The starting design is a helical minibinder of 94 residues that rests mainly by its fourth helix against a bacterial DUF2934 domain-containing protein. Predicted interface quality stands behind every verdict on binding here, and structures and outcomes alike are computed, not measured.

Target sequence: MIKQTEKVKRSPAGGRIKPASEKVTAEERYCMIQEHAYLQAEKDNFSGDPCRYWVTAEAAVDARLAREK

Starting design: SKKLAKLLIKLAKMLENKAKKEKNPKIAKIKRKIAKILRKLAKGEVNEKVVKMILKLVKMIKELPPPDPDVAIVEPLVKRVVMKLSPEYAPVLN

A model of the two together, with the target as the first chain:
């Protein structure tokens, strides 16, 4: 199923910045990883292999998302 | 600047080399296209044609099944360089 919906957990919350969705979409995860990896690469003036930046960013983002559940 | 041009050429060469080793022809094509764009940007060539190439590239990247780290890391740099060299194109690239 591609619609990627969670039940009522996505309901809006008053005063919340983010919609009531508890689930980060695959696209949102990709953007978070890309941003993290890019900023690290930029800091190093792209001296390392992109796979290194990506793997590190995936671990950091996934750890953050696991804590936010 | 000269520092930026050197970086863009270095990354273009990296992508060209990786494209030669790439088994997925779609990803190989994307890497070669990014390298071509990077070389144009390194020469300061930013015009409507180059921007259209970038927009087409972004579409191709969105259609990739799994992310390719080489593509994913360099793509944002392409957009940032265009914004730095020719800010008038920023709205088109958003």
């Amino acid at each position: 199923m591609i619609k990627q919906t969670e039940k009522v957990k996505r309901s809006p919350a008053g005063g919340r910045i983010k919609p009531a969705s508890e689930k980060v979409t695959a696209e949102e995860r990709y953007c978070m990883i890309q941003e993290h990896a890019y900023l690290q690469a930029e800091k190093d003036n792209f001296s390392g292999d992109p796979c290194r930046y990506w793997v590190t960013a995936e671990a950091a983002v996934d750890a953050r998302l696991a804590r936010e559940k | 600047s000269k520092k930026l041009a050197k970086l863009l050429i270095k990354l273009a060469k990296m992508l060209e080399n990786k494209a030669k080793k790439e088994k997925n022809p779609k990803i190989a094509k994307i890497k070669r296209k990014i390298a071509k764009i990077l070389r144009k940007l390194a020469k300061g060539e930013v015009n409507e044609k180059v921007v259209k190439m970038i927009l087409k590239l972004v579409k191709m990247i969105k259609e990739l099944p799994p992310p390719d780290p080489d593509v994913a890391i360099v793509e944002p740099l392409v957009k940032r360089v265009v914004m730095k060299l020719s800010p008038e194109y920023a709205p088109v690239l958003n």

On the binder's fourth helix, Pro69 and Ala72 lie against target Trp54, Ile73 meets target Ala37, Phe46 and Pro50, and Pro76, Leu77 and Arg80 gather around target Tyr38. The Glu75 side chain and Ala72 backbone hydrogen-bond to target Gln34. From the first helix, Leu7 and Leu11 reach target Phe46, while Lys18 forms a salt bridge with target Asp49. Each candidate is built on the baseline, the best design so far, and compared with it.

## Candidate 1: I73Y/R80H

The I73Y/R80H changes severely compromise predicted affinity for the target. No reliable pose emerges, so the new contacts are unknown. A bulky, polar-tipped tyrosine may fit poorly where Ile73 meets target Ala37, Phe46 and Pro50, and histidine lacks the reach of Arg80 along target Tyr38. Either could be responsible.

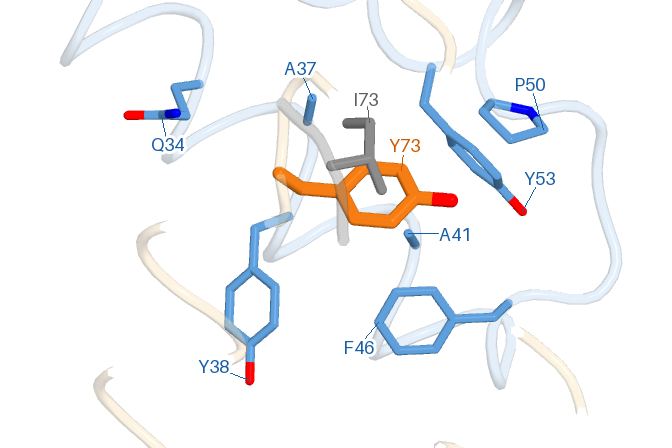
I73Y near target Ala37, Phe46 and Pro50, with the old side chain gray, the new one orange and target residues blue. The close-ups each come from a single predicted structure, whose polar contacts are dashed; the text counts only contacts that most of the models share.

## Candidate 2: L77F/R80Q

Modelled engagement of the target by the L77F/R80Q variant wanes. On the fourth helix, Phe77 keeps the leucine's partners, target Tyr38 and Phe46, but Gln80 only grazes Tyr38. Binder Ile73 gains target Trp54, while Pro76 loses target Gln34. Reduced cover of Tyr38 is a plausible cost, though the two changes are not separated.

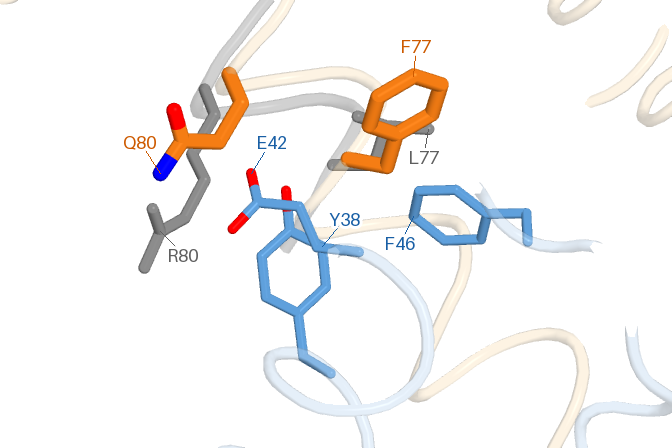
L77F/R80Q beside target Tyr38, Glu42 and Phe46.

## Candidate 3: L11D/E75M

In the L11D/E75M variant, predicted recognition of the target is far poorer. The model finds no dependable pose. Aspartate puts a charge where Leu11 covered target Phe46, and methionine cannot reproduce the hydrogen bond from Glu75 to target Gln34. Each mismatches its partner, and their shares of the loss are unknown.

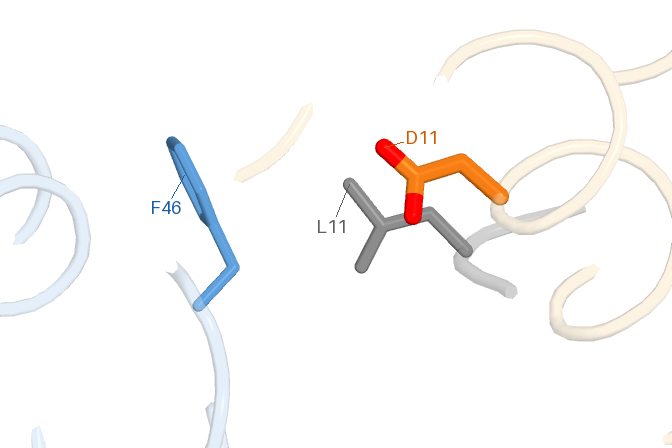
L11D beside target Phe46.

## Candidate 4: L11F/D70A

From what the model says, L11F/D70A likely diminishes binding sharply. Phe11 still touches target Phe46, and Ala70 rests on target Pro50, removing a negative charge near target Asp49. However, binder Ile73 and Leu77 both lose Phe46, and the Lys18 salt bridge disappears. The larger ring at position 11 may disturb the packing around Phe46, but neither change is tested alone.

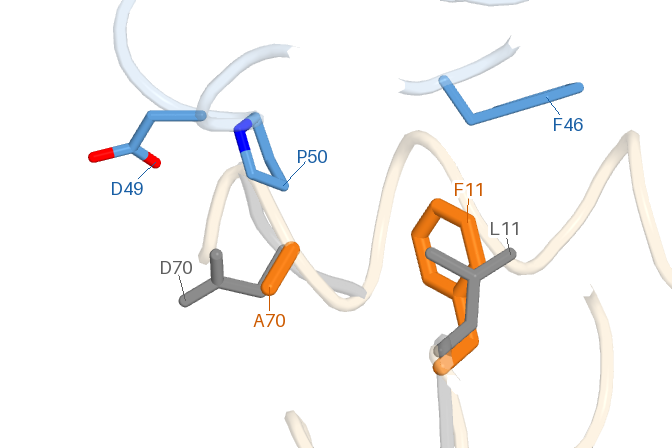
L11F/D70A near target Phe46, Asp49 and Pro50.

## Candidate 5: R80A

The R80A change compromises predicted affinity for the target. Arginine's long side chain lies against target Tyr38, whereas alanine scarcely reaches it. This single change suggests that covering the ring matters, in keeping with the losses seen in the histidine and glutamine variants.

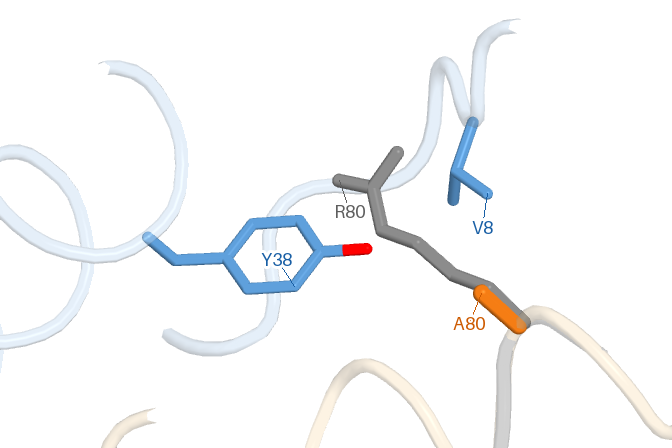
R80A with target Val8 and Tyr38, the old binder laid onto the new pose.

## Candidate 6: I73R/L77Y

Computed engagement of the target by the I73R/L77Y variant falls steeply. No trustworthy pose remains. Both original side chains are aliphatic and share target Phe46, so adding a charge and a hydroxyl here probably demands burial of groups that prefer water.

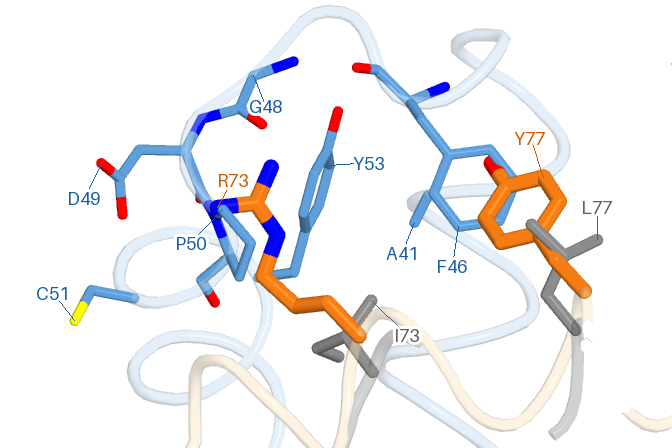
I73R/L77Y near target Phe46, Pro50 and Tyr53, the variant laid onto the earlier design's pose.

## Candidate 7: K62R

In the K62R variant, predicted recognition of the target is better. Lys62, on the third helix, has no lasting target contact. Arginine lies against target Tyr30 and hydrogen-bonds to target Gln34, a dual role suited to its flat guanidinium group. These gains apparently outweigh the loss of contact between binder Met14 and target Pro50. K62R enters the baseline.

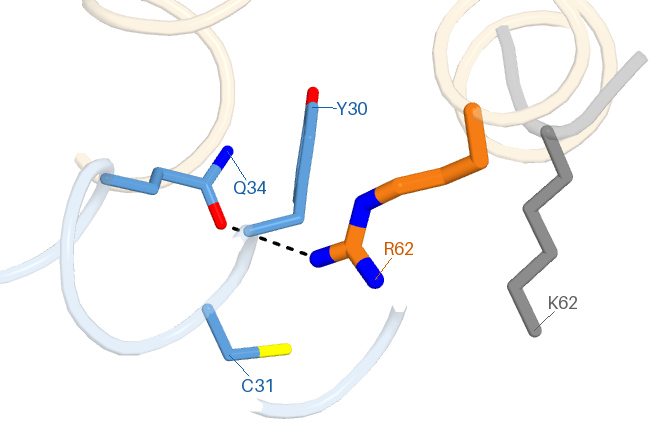
K62R beside target Tyr30, Cys31 and Gln34.

## Candidate 8: P76L

According to the model, P76L likely diminishes binding. Leucine keeps the proline's partners on the target, Gln34 and Tyr38. Elsewhere, binder Ile73 trades target Phe46 for Tyr38, and Arg62 loses its hydrogen bond. The cost may lie in this rearrangement of neighbours more than in the leucine's own contacts.

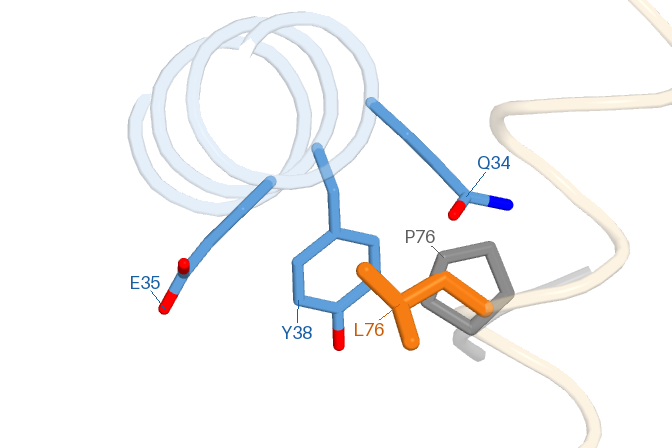
P76L beside target Gln34, Glu35 and Tyr38.

## Candidate 9: P67W/A72Y

The P67W/A72Y changes greatly reduce predicted affinity for the target. The complex has no reliable pose. Pro67, in a loop, and Ala72, on the fourth helix, are compact residues next to target Trp54, and the Ala72 backbone is close enough to bond with target Gln34. Large rings probably crowd this close approach.

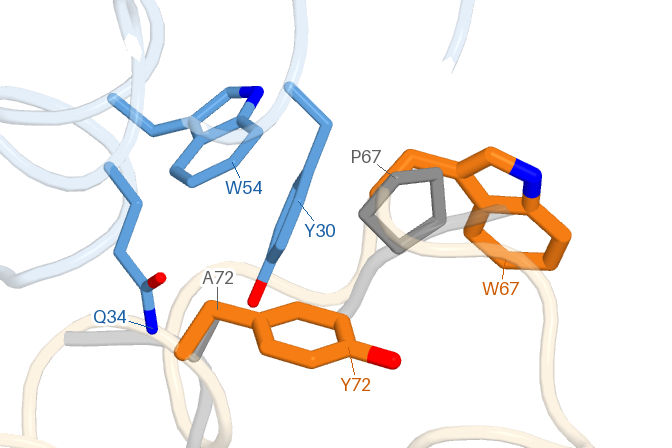
P67W/A72Y near target Tyr30, Gln34 and Trp54.

## Candidate 10: V74M/P76L

Modelled engagement of the target by the V74M/P76L variant intensifies. Val74 makes no steady contact, but the longer, flexible methionine reaches target Phe46. Leu76 spans target Gln34, Glu35 and Tyr38, and binder Ile73 adds Tyr38 while keeping Phe46. The gain comes despite the loss of the Lys18 salt bridge and of Arg62's contacts.

Since P76L alone fares worse on the same baseline, V74M makes the difference, plausibly by enclosing Phe46 more fully. Whether leucine helps once methionine is present is unknown. Both changes join K62R in the baseline.

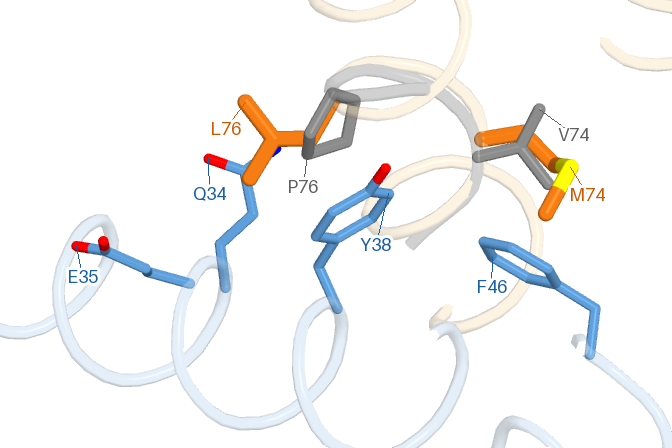
V74M/P76L with target Gln34, Glu35, Tyr38 and Phe46.

## Candidate 11: N17R/P91E

In the N17R/P91E variant, predicted recognition of the target is poorer. Neither position, on the first and fifth helices respectively, holds a target contact before or after. Binder Lys18 regains its salt bridge to target Asp49, but Asp70 also approaches that like charge, and Ile73 loses target Tyr53. The effect seems indirect, and the contacts do not show how it arises.

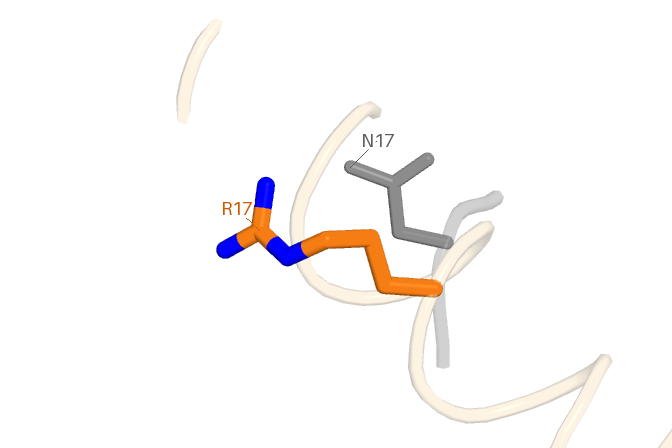
N17R, with no target residue near enough to be drawn.

## Candidate 12: D70T

From what the model says, D70T likely has little effect on binding. In the baseline, Asp70 rests against target Pro50, and threonine does the same. This contact apparently needs no charge, so the baseline keeps its aspartate.

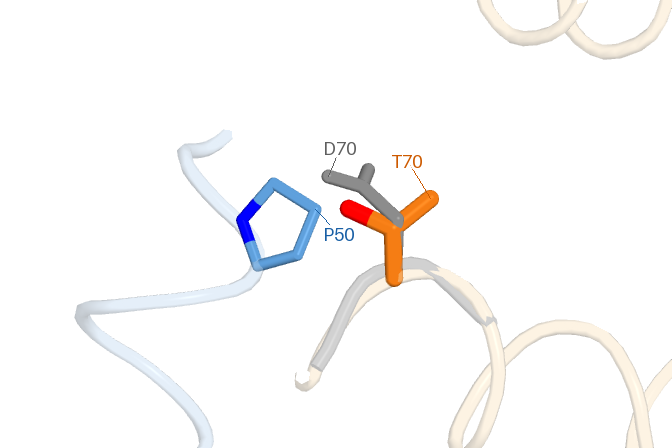
D70T beside target Pro50.

## Candidate 13: E63S

The E63S change spares predicted affinity for the target. Although it neighbours Arg62 on the third helix, position 63 makes no steady target contact as glutamate or serine, which fits the neutral result. The change is not carried forward.

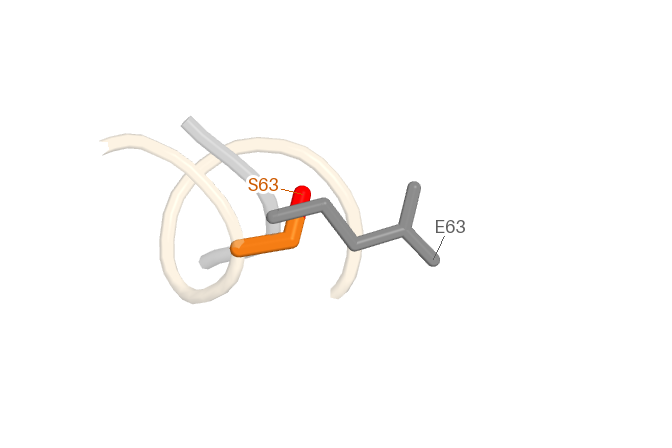
E63S, with no target residue within drawing range.

## Candidate 14: D70T/P91E

Computed engagement of the target by the D70T/P91E variant persists essentially unchanged. Thr70 again meets target Pro50, and Glu91 stays clear of the target, so the baseline stands. P91E appears harmless here, which points tentatively to N17R as the liability in candidate 11.

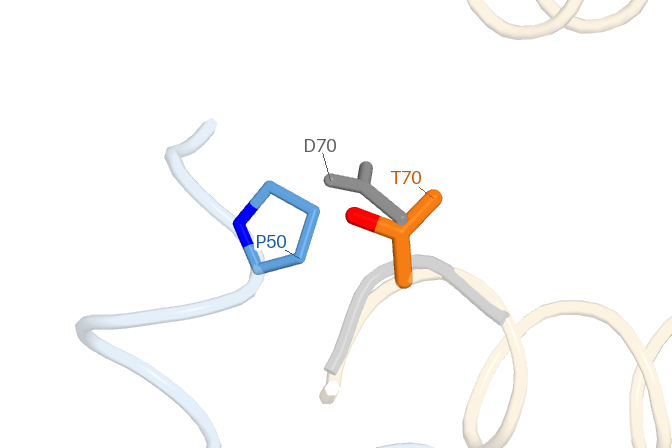
D70T against target Pro50 in the D70T/P91E variant.

## Candidate 15: L38A/P91E

In the L38A/P91E variant, predicted recognition of the target is poorer. Neither position contacts the target, yet the pose shifts and binder Met74 loses target Phe46. Given the apparent tolerance of P91E, the likelier cause is trimming binder Leu38, on the second helix, which may support the fold that presents the binding face.

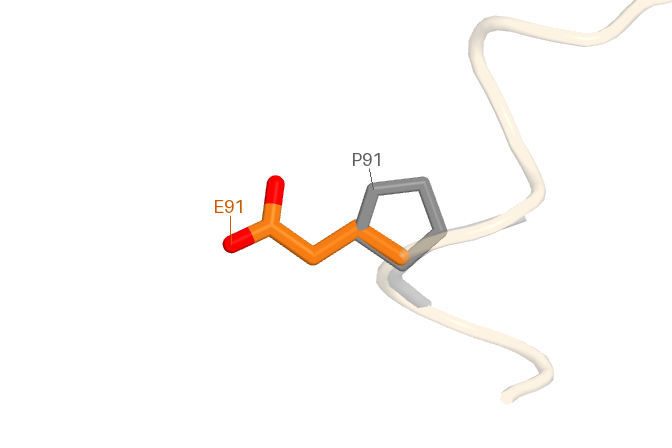
P91E, with the old binder laid onto the new pose and no target residue near enough to be drawn.

## Candidate 16: A72E/R80Q

In the model, A72E/R80Q likely diminishes binding greatly. Glu72 keeps the alanine's contacts and adds side-chain hydrogen bonds to target Tyr30 and Gln34, but the pose shifts. Gln80 still touches target Tyr38 but lacks the salt bridge that baseline Arg80 makes with target Glu35. Crowding at position 72 and the lost charge pair may both contribute, and the extra hydrogen bonds do not compensate.

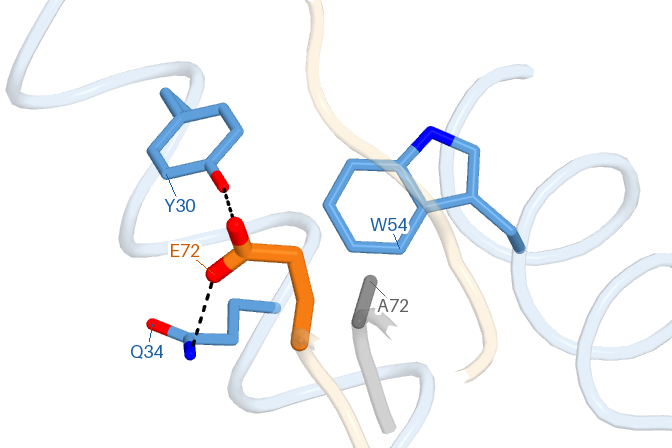
A72E among target Tyr30, Gln34 and Trp54.

## What the target asks of a binder

The best design overall is candidate 10, which carries K62R/V74M/P76L and is predicted to bind better than the start, with a confidently modelled interface.

Final design: SKKLAKLLIKLAKMLENKAKKEKNPKIAKIKRKIAKILRKLAKGEVNEKVVKMILKLVKMIRELPPPDPDVAIMELLVKRVVMKLSPEYAPVLN

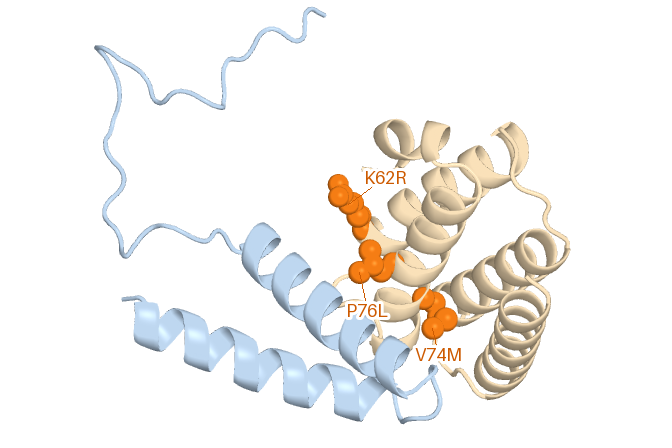
The whole final complex, target pale blue and binder pale orange, with side chains that differ from the start as orange spheres.

The predictions favor aliphatic cover for target Phe46, supplied by binder Leu7, Leu11, Ile73, Met74 and Leu77. Ile73 is central, also meeting target Ala37, Tyr38, Pro50 and Tyr53. Variants with aromatic or charged residues at 11, 73 or 77 all fare worse, although each carries a second change.

Around target Tyr38 and Glu35, they favor a long, positive side chain at binder position 80, with Leu76 succeeding only alongside Met74. Near target Tyr30 and Trp54, they favor compact Pro67, Pro69 and Ala72, with Glu75 and the Ala72 backbone bonding to target Gln34. Arginine at 62 helps when introduced, though its contacts do not persist in the final design.

Binder positions 63, 70 and 91 tolerate the serine, threonine and glutamate tried there. The predictions argue against shortening Arg80 and, less directly, against enlarging Ala72, placing charge beside target Phe46, or trimming residues such as binder Leu38 that may hold the fold together.